# Redesigning a nanobody against a MarR family regulator

The target is a MarR family winged helix-turn-helix transcriptional regulator from Ferrimonas.

Target sequence: MELLRLEKLAQTAKHFDLELNINQLWAFIMVCRNEGISSSELMQQTGLTKATASRALRLLADKVDPHRDGYHMIELRHDPKDYRVRRAYLTTKGLEVRSALEQAMQ

Starting nanobody, numbered sequentially along its chain: EVQLVESGGGLVQAGESLRLSCAASGSISGLIAMGWYRQPPGKQREGVAAIFTSFGPIYAESVKGRFAISKANAKNTVYLQMNSLRPEDTAVYYCKVALRRGSYWGQGTQVTVSS

Predicted starting complex, target first:
């Protein structure tokens, strides 16, 4: 059991002021592993409801309400084949967070 | 292609300091992070410190307060100032550069700290 690596992961998340619940962390990791993932693909792969997946992606991206800024670690782009579908990609900040988390797990 | 040149390693006594440097050259577009890893004898490689475009540096808990990472932006060079060295810091130290398109590693530089 590599509990030390899990502790390093938590310390790294705290360094970036990440206060993510488990579903939000899971959603971010799925975007890290599969840039361009949509809400429906995220739901299929995680079992999250549409509402939960959508809220997680919005928190990772932009502002969710007047009192809580988003993390700006992803951006949502329209799918060119279906404008109603939005796909999640890592921003420069998101790539930096991914790099730090990967380093922590070493 | 990216080339990484590390320098500054060596043999020192406990309590002394060393400064490592890593100069990156070649196609550096899309820089995400620069950092240092180390591989102690007979152990797996571990992260030591990293510096980012948009964030302050991170450090392994075992080196906080003793090591400092810095970057000379104009030179694409990262430095690791290692103070109050301990025998446990003995390792091969590797520079890593993370770009949007992929990561690159240096060849490593030996740091040996005798008691």
């Amino acid at each position: 059991m590599e509990l030390l690596r899990l502790e390093k992961l938590a310390q790294t998340a705290k360094h970036f002021d990440l206060e993510l619940n488990i579903n939000q962390l899971w959603a971010f990791i799925m975007v890290c592993r599969n840039e361009g993932i949509s809400s429906s693909e995220l739901m299929q792969q995680t079992g999250l409801t549409k509402a939960t997946a959508s809220r997680a992606l919005r928190l990772l991206a932009d502002k969710v309400d007047p009192h809580r800024d988003g993390y700006h670690m992803i951006e949502l782009r329209h799918d060119p084949k279906d404008y109603r579908v939005r796909r999640a990609y890592l921003t420069t900040k998101g790539l930096e967070v991914r790099s730090a988390l990967e380093q922590a797990m070493q | 292609e990216v080339q990484l040149v590390e320098s500054g390693g060596g043999l020192v006594q406990a309590g002394e300091s060393l400064r490592l440097s890593c100069a990156a050259s070649g196609s550096i577009s899309g820089l995400i992070a620069m950092g240092w890893y180390r591989q102690p004898p007979g152990k797996q490689r571990e992260g030591v410190a990293a510096i980012f475009t948009s964030f302050g540096p991170i450090y392994a808990e075992s080196v906080k307060g003793r090591f400092a990472i810095s970057k000379a932006n104009a030179k694409n060079t990262v430095y690791l100032q290692m103070n109050s060295l301990r025998p446990e810091d003995t390792a091969v130290y590797y520079c890593k550069v993370a770009l949007r398109r992929g990561s690159y590693w240096g060849q490593g530089t030996q740091v040996t700290v005798s008691s």

All structures and binding outcomes here are computed predictions, not measurements.

## Round 1

What does p.Ser54Asp + p.Arg100Asn do to the nanobody?

Prediction: It is expected to be a weaker binder. In the parent sequence, the best design so far, binder Ser54 makes a backbone hydrogen bond to target Glu96, while binder Arg100 contacts target Thr92 and Leu95. Aspartate might repel that glutamate, but the variant cannot be placed reliably.

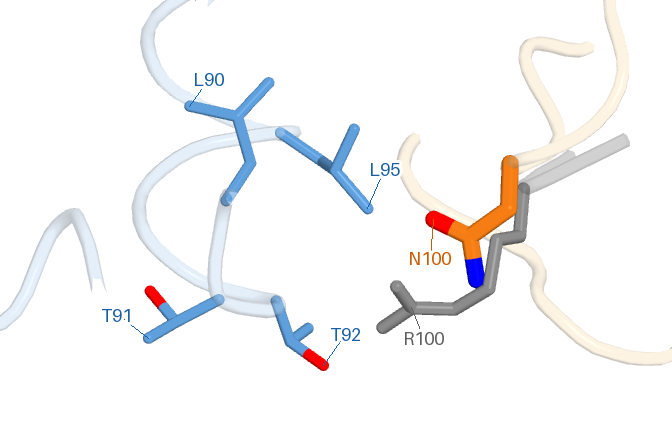
The p.Arg100Asn change is overlaid on the parent's pose, old side chain gray and new orange, with target residues including Thr92 and Leu95 in blue. Each close-up shows one of several predicted models, with close polar atoms joined by dashes; the description keeps to bonds found in a majority of the models.

## Round 2

How does p.Ile32Val + p.Arg100Thr fare?

Prediction: The predicted effect is negative. Both original binder side chains rest against target Leu95, and the isoleucine also meets target Glu96. Shorter replacements may reach less well, though no dependable model confirms this.

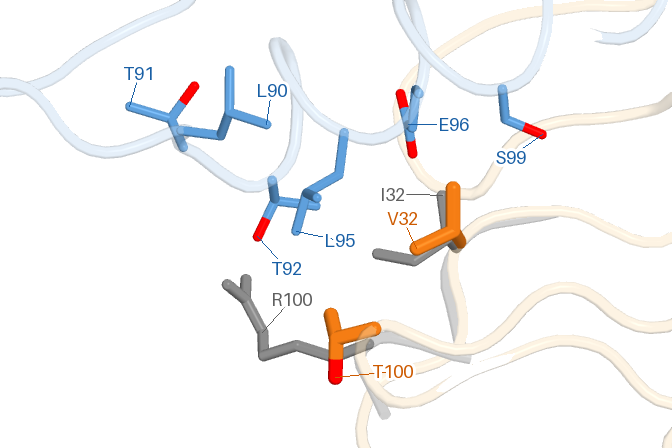
Overlaid on the parent's pose, p.Ile32Val + p.Arg100Thr appears beside target Thr92, Leu95 and Glu96.

## Round 3

What follows from p.Ile32Phe + p.Ser54Phe?

Prediction: A stronger binder is expected, and both changes enter the parent sequence. In the binder's CDR1 loop, Phe32 keeps isoleucine's contacts with target Leu95 and Glu96. In CDR2, Phe54 retains the backbone hydrogen bond to target Glu96 and adds packing against target Thr92, Lys93 and Glu96. Binder Phe55 gains a backbone bond to the same glutamate.

Lysine and glutamate carry their charges on hydrocarbon stems, which an aromatic ring can cover. That plausibly helps, although neither change is tested alone.

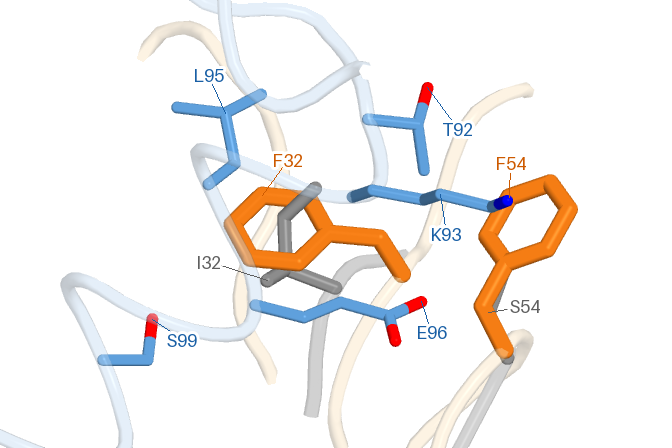
The changes p.Ile32Phe + p.Ser54Phe are shown with target Thr92, Lys93, Leu95 and Glu96.

## Round 4

What is the effect of p.Ala50Gln + p.Phe55Tyr?

Prediction: The predicted effect is positive, and both are carried forward. Binder Ala50 only grazes target Gln103, whereas the longer, polar Gln50 hydrogen-bonds to it and to the side chain and backbone of target Ser99. Binder Tyr55 keeps phenylalanine's contacts with target Phe16, Lys93, Glu96 and Val97. The new bonds may offset binder Tyr37 losing its packing against target Gln103, but the two changes share the credit.

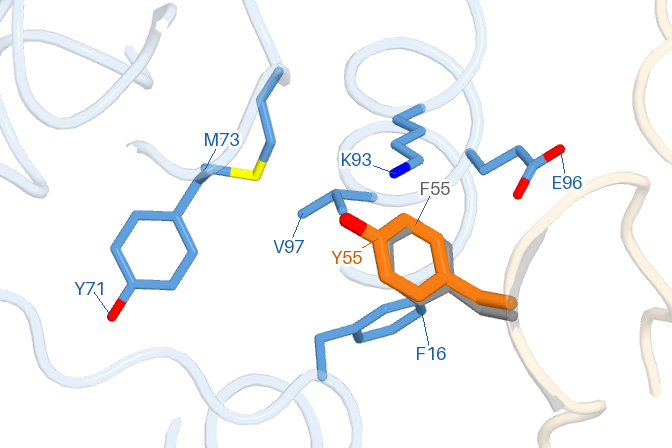
The p.Phe55Tyr change sits among target Phe16, Tyr71, Met73, Lys93 and Val97.

## Round 5

How does p.Phe54Tyr + p.Arg100Ser compare with the parent sequence?

Prediction: It is expected to be a much weaker binder. Binder Tyr54 preserves phenylalanine's contacts. The parent's Arg100, in CDR3, now forms a salt bridge with target Glu35, bonds to the backbone of target Leu90 and lies against target Leu95. Serine merely brushes that last residue, so losing arginine's charge and reach is the likelier cause.

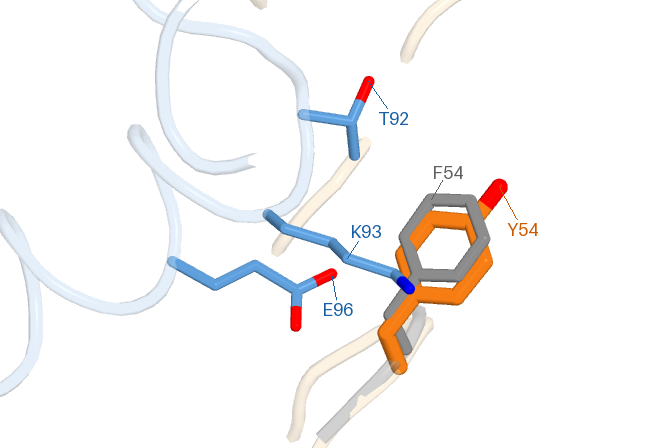
The p.Phe54Tyr change is drawn beside target Thr92, Lys93 and Glu96.

## Round 6

What happens with p.Tyr55Trp + p.Tyr59Asp?

Prediction: The predicted effect is strongly negative, and no credible complex emerges. Binder Tyr55 fits between target Phe16 and the helix bearing Lys93 and Val97, where tryptophan may be too bulky. Binder Tyr59 hardly reaches target Gln103, but replacing it could disturb the nanobody itself.

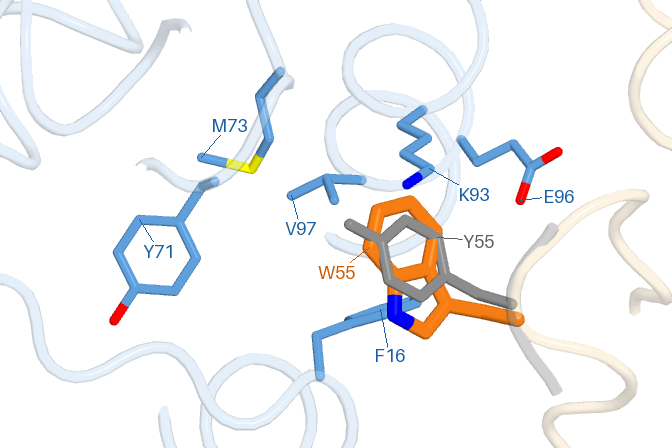
Target Phe16, Lys93, Glu96 and Val97 surround p.Tyr55Trp.

## Round 7

What does p.Phe54Arg + p.Ile58Tyr produce?

Prediction: A far weaker binder is expected. Binder Arg54 loses phenylalanine's packing and backbone bond, only skimming target Glu96. Binder Tyr58 gains a hydrogen bond to target Thr12 but gives up isoleucine's contacts with target His15 and Phe16. Meanwhile, binder Tyr55 bonds to target Lys93 and leaves target Glu96 and Val97. The new bonds apparently cannot compensate for loosening CDR2 from the helix.

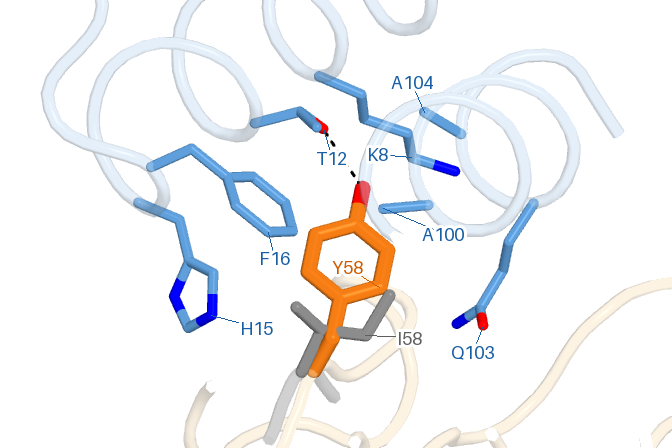
The p.Ile58Tyr change appears with target Thr12, His15, Phe16, Ala100 and Gln103.

## Round 8

Where does p.Phe32Val + p.Tyr55Phe lead?

Prediction: The predicted effect is negative. Both binder positions keep their partners, and binder Gln50 and Phe52 even gain packing, so the contacts do not explain the result.

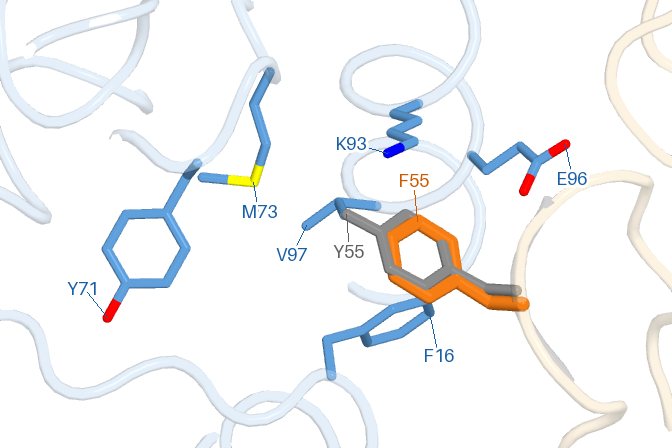
The p.Tyr55Phe change is shown among target Phe16, Tyr71, Met73 and Glu96.

## Round 9

How does the nanobody respond to p.Tyr55Lys + p.Ile58Gln?

Prediction: It is expected to bind much more weakly. Binder Tyr55 and Ile58 together cover nonpolar target Phe16, Val97 and Ala100. Flexible charged or polar side chains probably suit this patch poorly, though the variant's placement is uncertain.

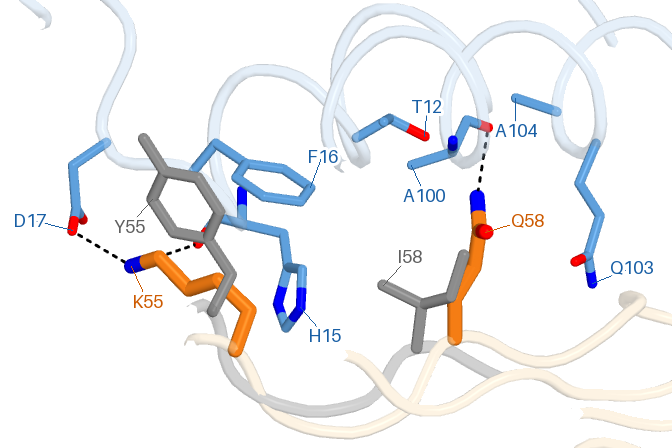
The changes p.Tyr55Lys + p.Ile58Gln appear near target His15, Phe16 and Ala100.

## Round 10

What comes of p.Phe32Leu + p.Phe52Leu?

Prediction: The predicted effect is sharply negative. Both binder rings contact target Glu96, with the first also meeting target Leu95 and the second target Ala100. Leucine is hydrophobic but lacks their flat faces, so shape may matter. No trustworthy structure shows which loss counts more.

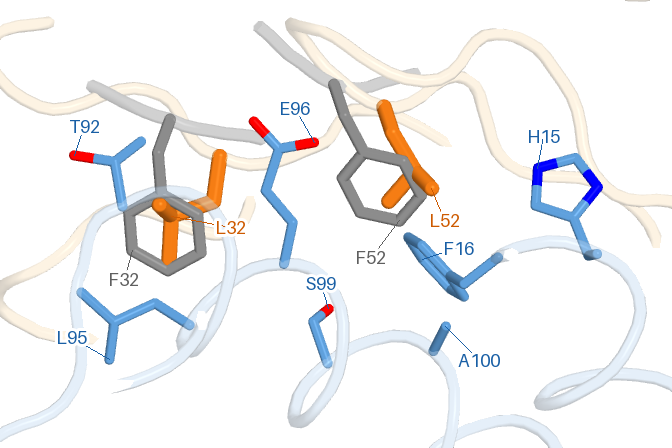
Target Leu95, Glu96 and Ala100 accompany p.Phe32Leu + p.Phe52Leu.

## Round 11

What happens with p.Gly56Pro + p.Ala98Gln?

Prediction: This is expected to be a much stronger binder, and it becomes the parent sequence. Binder Pro56 trades glycine's backbone hydrogen bond to target His15 for packing against target His15 and Phe16. Binder Gln98 hydrogen-bonds to target Ser99, where alanine has no lasting contact.

Target Gln103 switches its hydrogen bond from binder Gln50 to binder Tyr37 and packs against both. Binder Gln50 also loses its bond to the backbone of target Ser99, and binder Phe52 leaves target Ala100. Proline may stiffen CDR2 while glutamine adds a polar anchor, but their separate contributions are unknown.

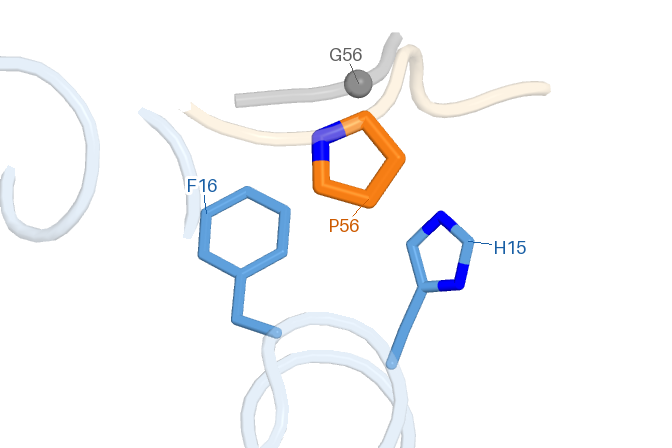
The p.Gly56Pro change lies beside target His15 and Phe16.

## Round 12

How does p.Phe32Arg + p.Phe52Leu fare?

Prediction: Much weaker binding is expected, with no convincing bound arrangement. The parent's Phe32 covers target Leu95 and Glu96, and its Phe52 spans target Phe16 and Glu96. Any attraction between arginine and that glutamate seems insufficient to replace the two rings.

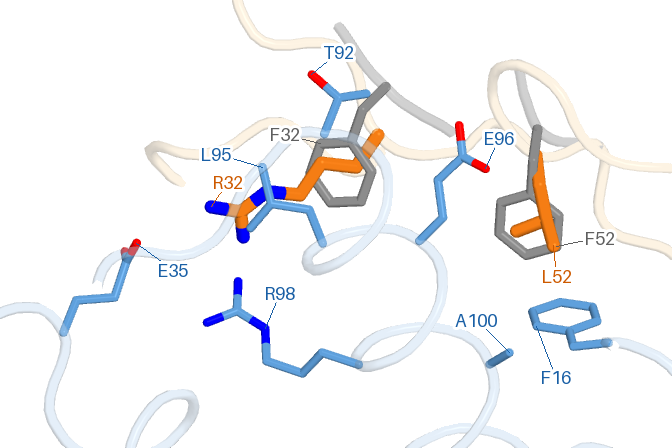
On the parent's pose, p.Phe32Arg + p.Phe52Leu is overlaid near target Phe16, Leu95 and Glu96.

## Round 13

What follows from p.Thr53Ile + p.Arg100Trp?

Prediction: The predicted effect is large and negative. Tryptophan cannot reproduce binder Arg100's salt bridge with target Glu35. Binder Thr53 bonds to target Glu96 through its backbone, which isoleucine could still do unless the loop shifts. The variant's own contacts remain unresolved.

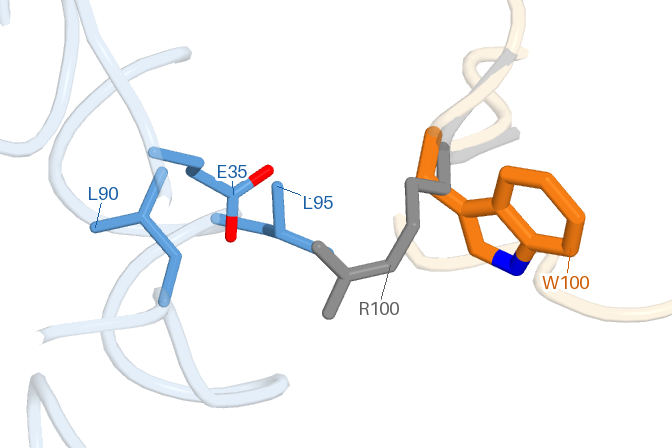
The p.Arg100Trp change is superimposed on the parent's pose beside target Glu35, Leu90 and Leu95.

## Round 14

What does p.Phe52Val + p.Phe54Trp do?

Prediction: It is expected to give a far weaker binder. Valine at binder position 52 may fall short of target Phe16 and Glu96, while tryptophan at 54 may crowd target Thr92 and Lys93. Without a reliable complex, both explanations are tentative.

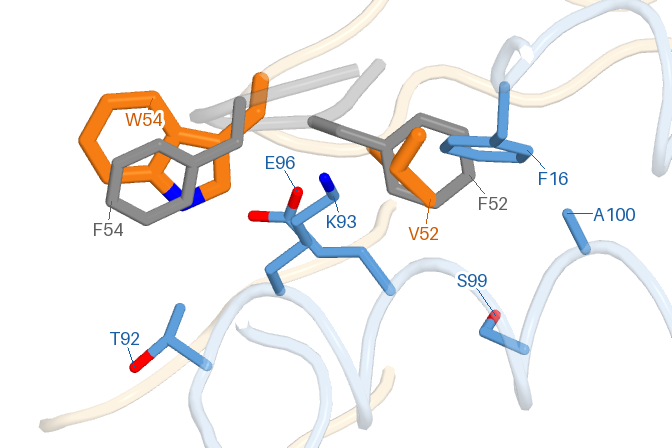
The changes p.Phe52Val + p.Phe54Trp appear with target Phe16, Thr92, Lys93 and Glu96.

## Round 15

What is the effect of p.Tyr55Phe + p.Pro56Gly?

Prediction: The predicted effect is strongly negative. Binder Phe55 keeps tyrosine's contacts, but binder Gly56 loses proline's packing and scarcely meets target His15. Target Gln103 also parts from binder Tyr37 and bonds to binder Gln50 again. This suggests proline matters, although the missing tyrosine hydroxyl may contribute.

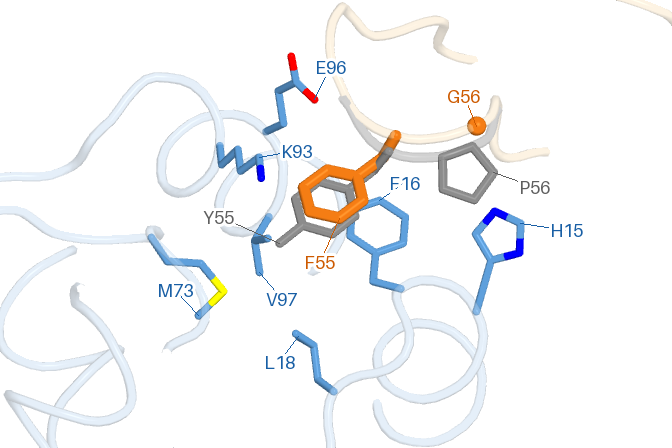
Target His15, Phe16, Lys93 and Glu96 are drawn around p.Tyr55Phe + p.Pro56Gly.

## Round 16

Where does p.Phe32Trp + p.Gln50His lead?

Prediction: A much weaker binder is expected, and its position on the target is unclear. Tryptophan may overfill binder Phe32's site against target Leu95 and Glu96. Histidine, more rigid than binder Gln50, may miss its hydrogen bond to target Ser99.

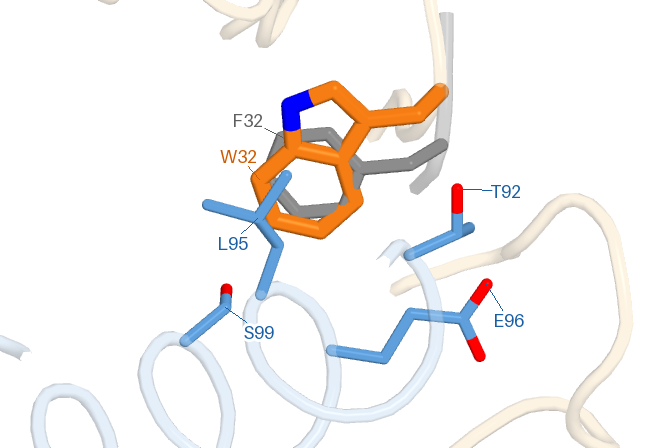
The p.Phe32Trp change is shown with target Thr92, Leu95, Glu96 and Ser99.

## What this target wants from a binder

The best design comes from round 11 and is predicted to bind far more strongly than the starting nanobody, with a confidently modelled interface. It carries p.Ile32Phe + p.Ala50Gln + p.Ser54Phe + p.Phe55Tyr + p.Gly56Pro + p.Ala98Gln.

Final sequence: EVQLVESGGGLVQAGESLRLSCAASGSISGLFAMGWYRQPPGKQREGVAQIFTFYPPIYAESVKGRFAISKANAKNTVYLQMNSLRPEDTAVYYCKVQLRRGSYWGQGTQVTVSS

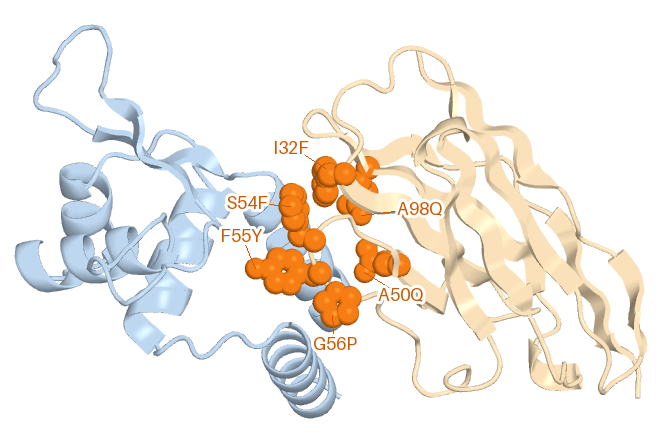
The final complex shows the target in pale blue and the binder in pale orange, with side chains that differ from the start as orange spheres.

The predictions favor aromatic rings around target Glu96, supplied by binder Phe32, Phe52, Phe54 and Tyr55, while the binder backbone at positions 53 to 55 hydrogen-bonds to that glutamate. Nonpolar binder Pro56 and Ile58 cover target Phe16. Polar partners complete the interface: binder Gln50 and Gln98 for target Ser99, binder Tyr37 for target Gln103, and the long, positive binder Arg100 for target Glu35.

Because every round pairs two changes, preferences at single positions remain inferences. Within that limit, the predictions favor keeping binder Pro56, Ile58 and Arg100, and avoiding smaller aliphatic residues, charged residues or tryptophan in place of the rings around target Glu96.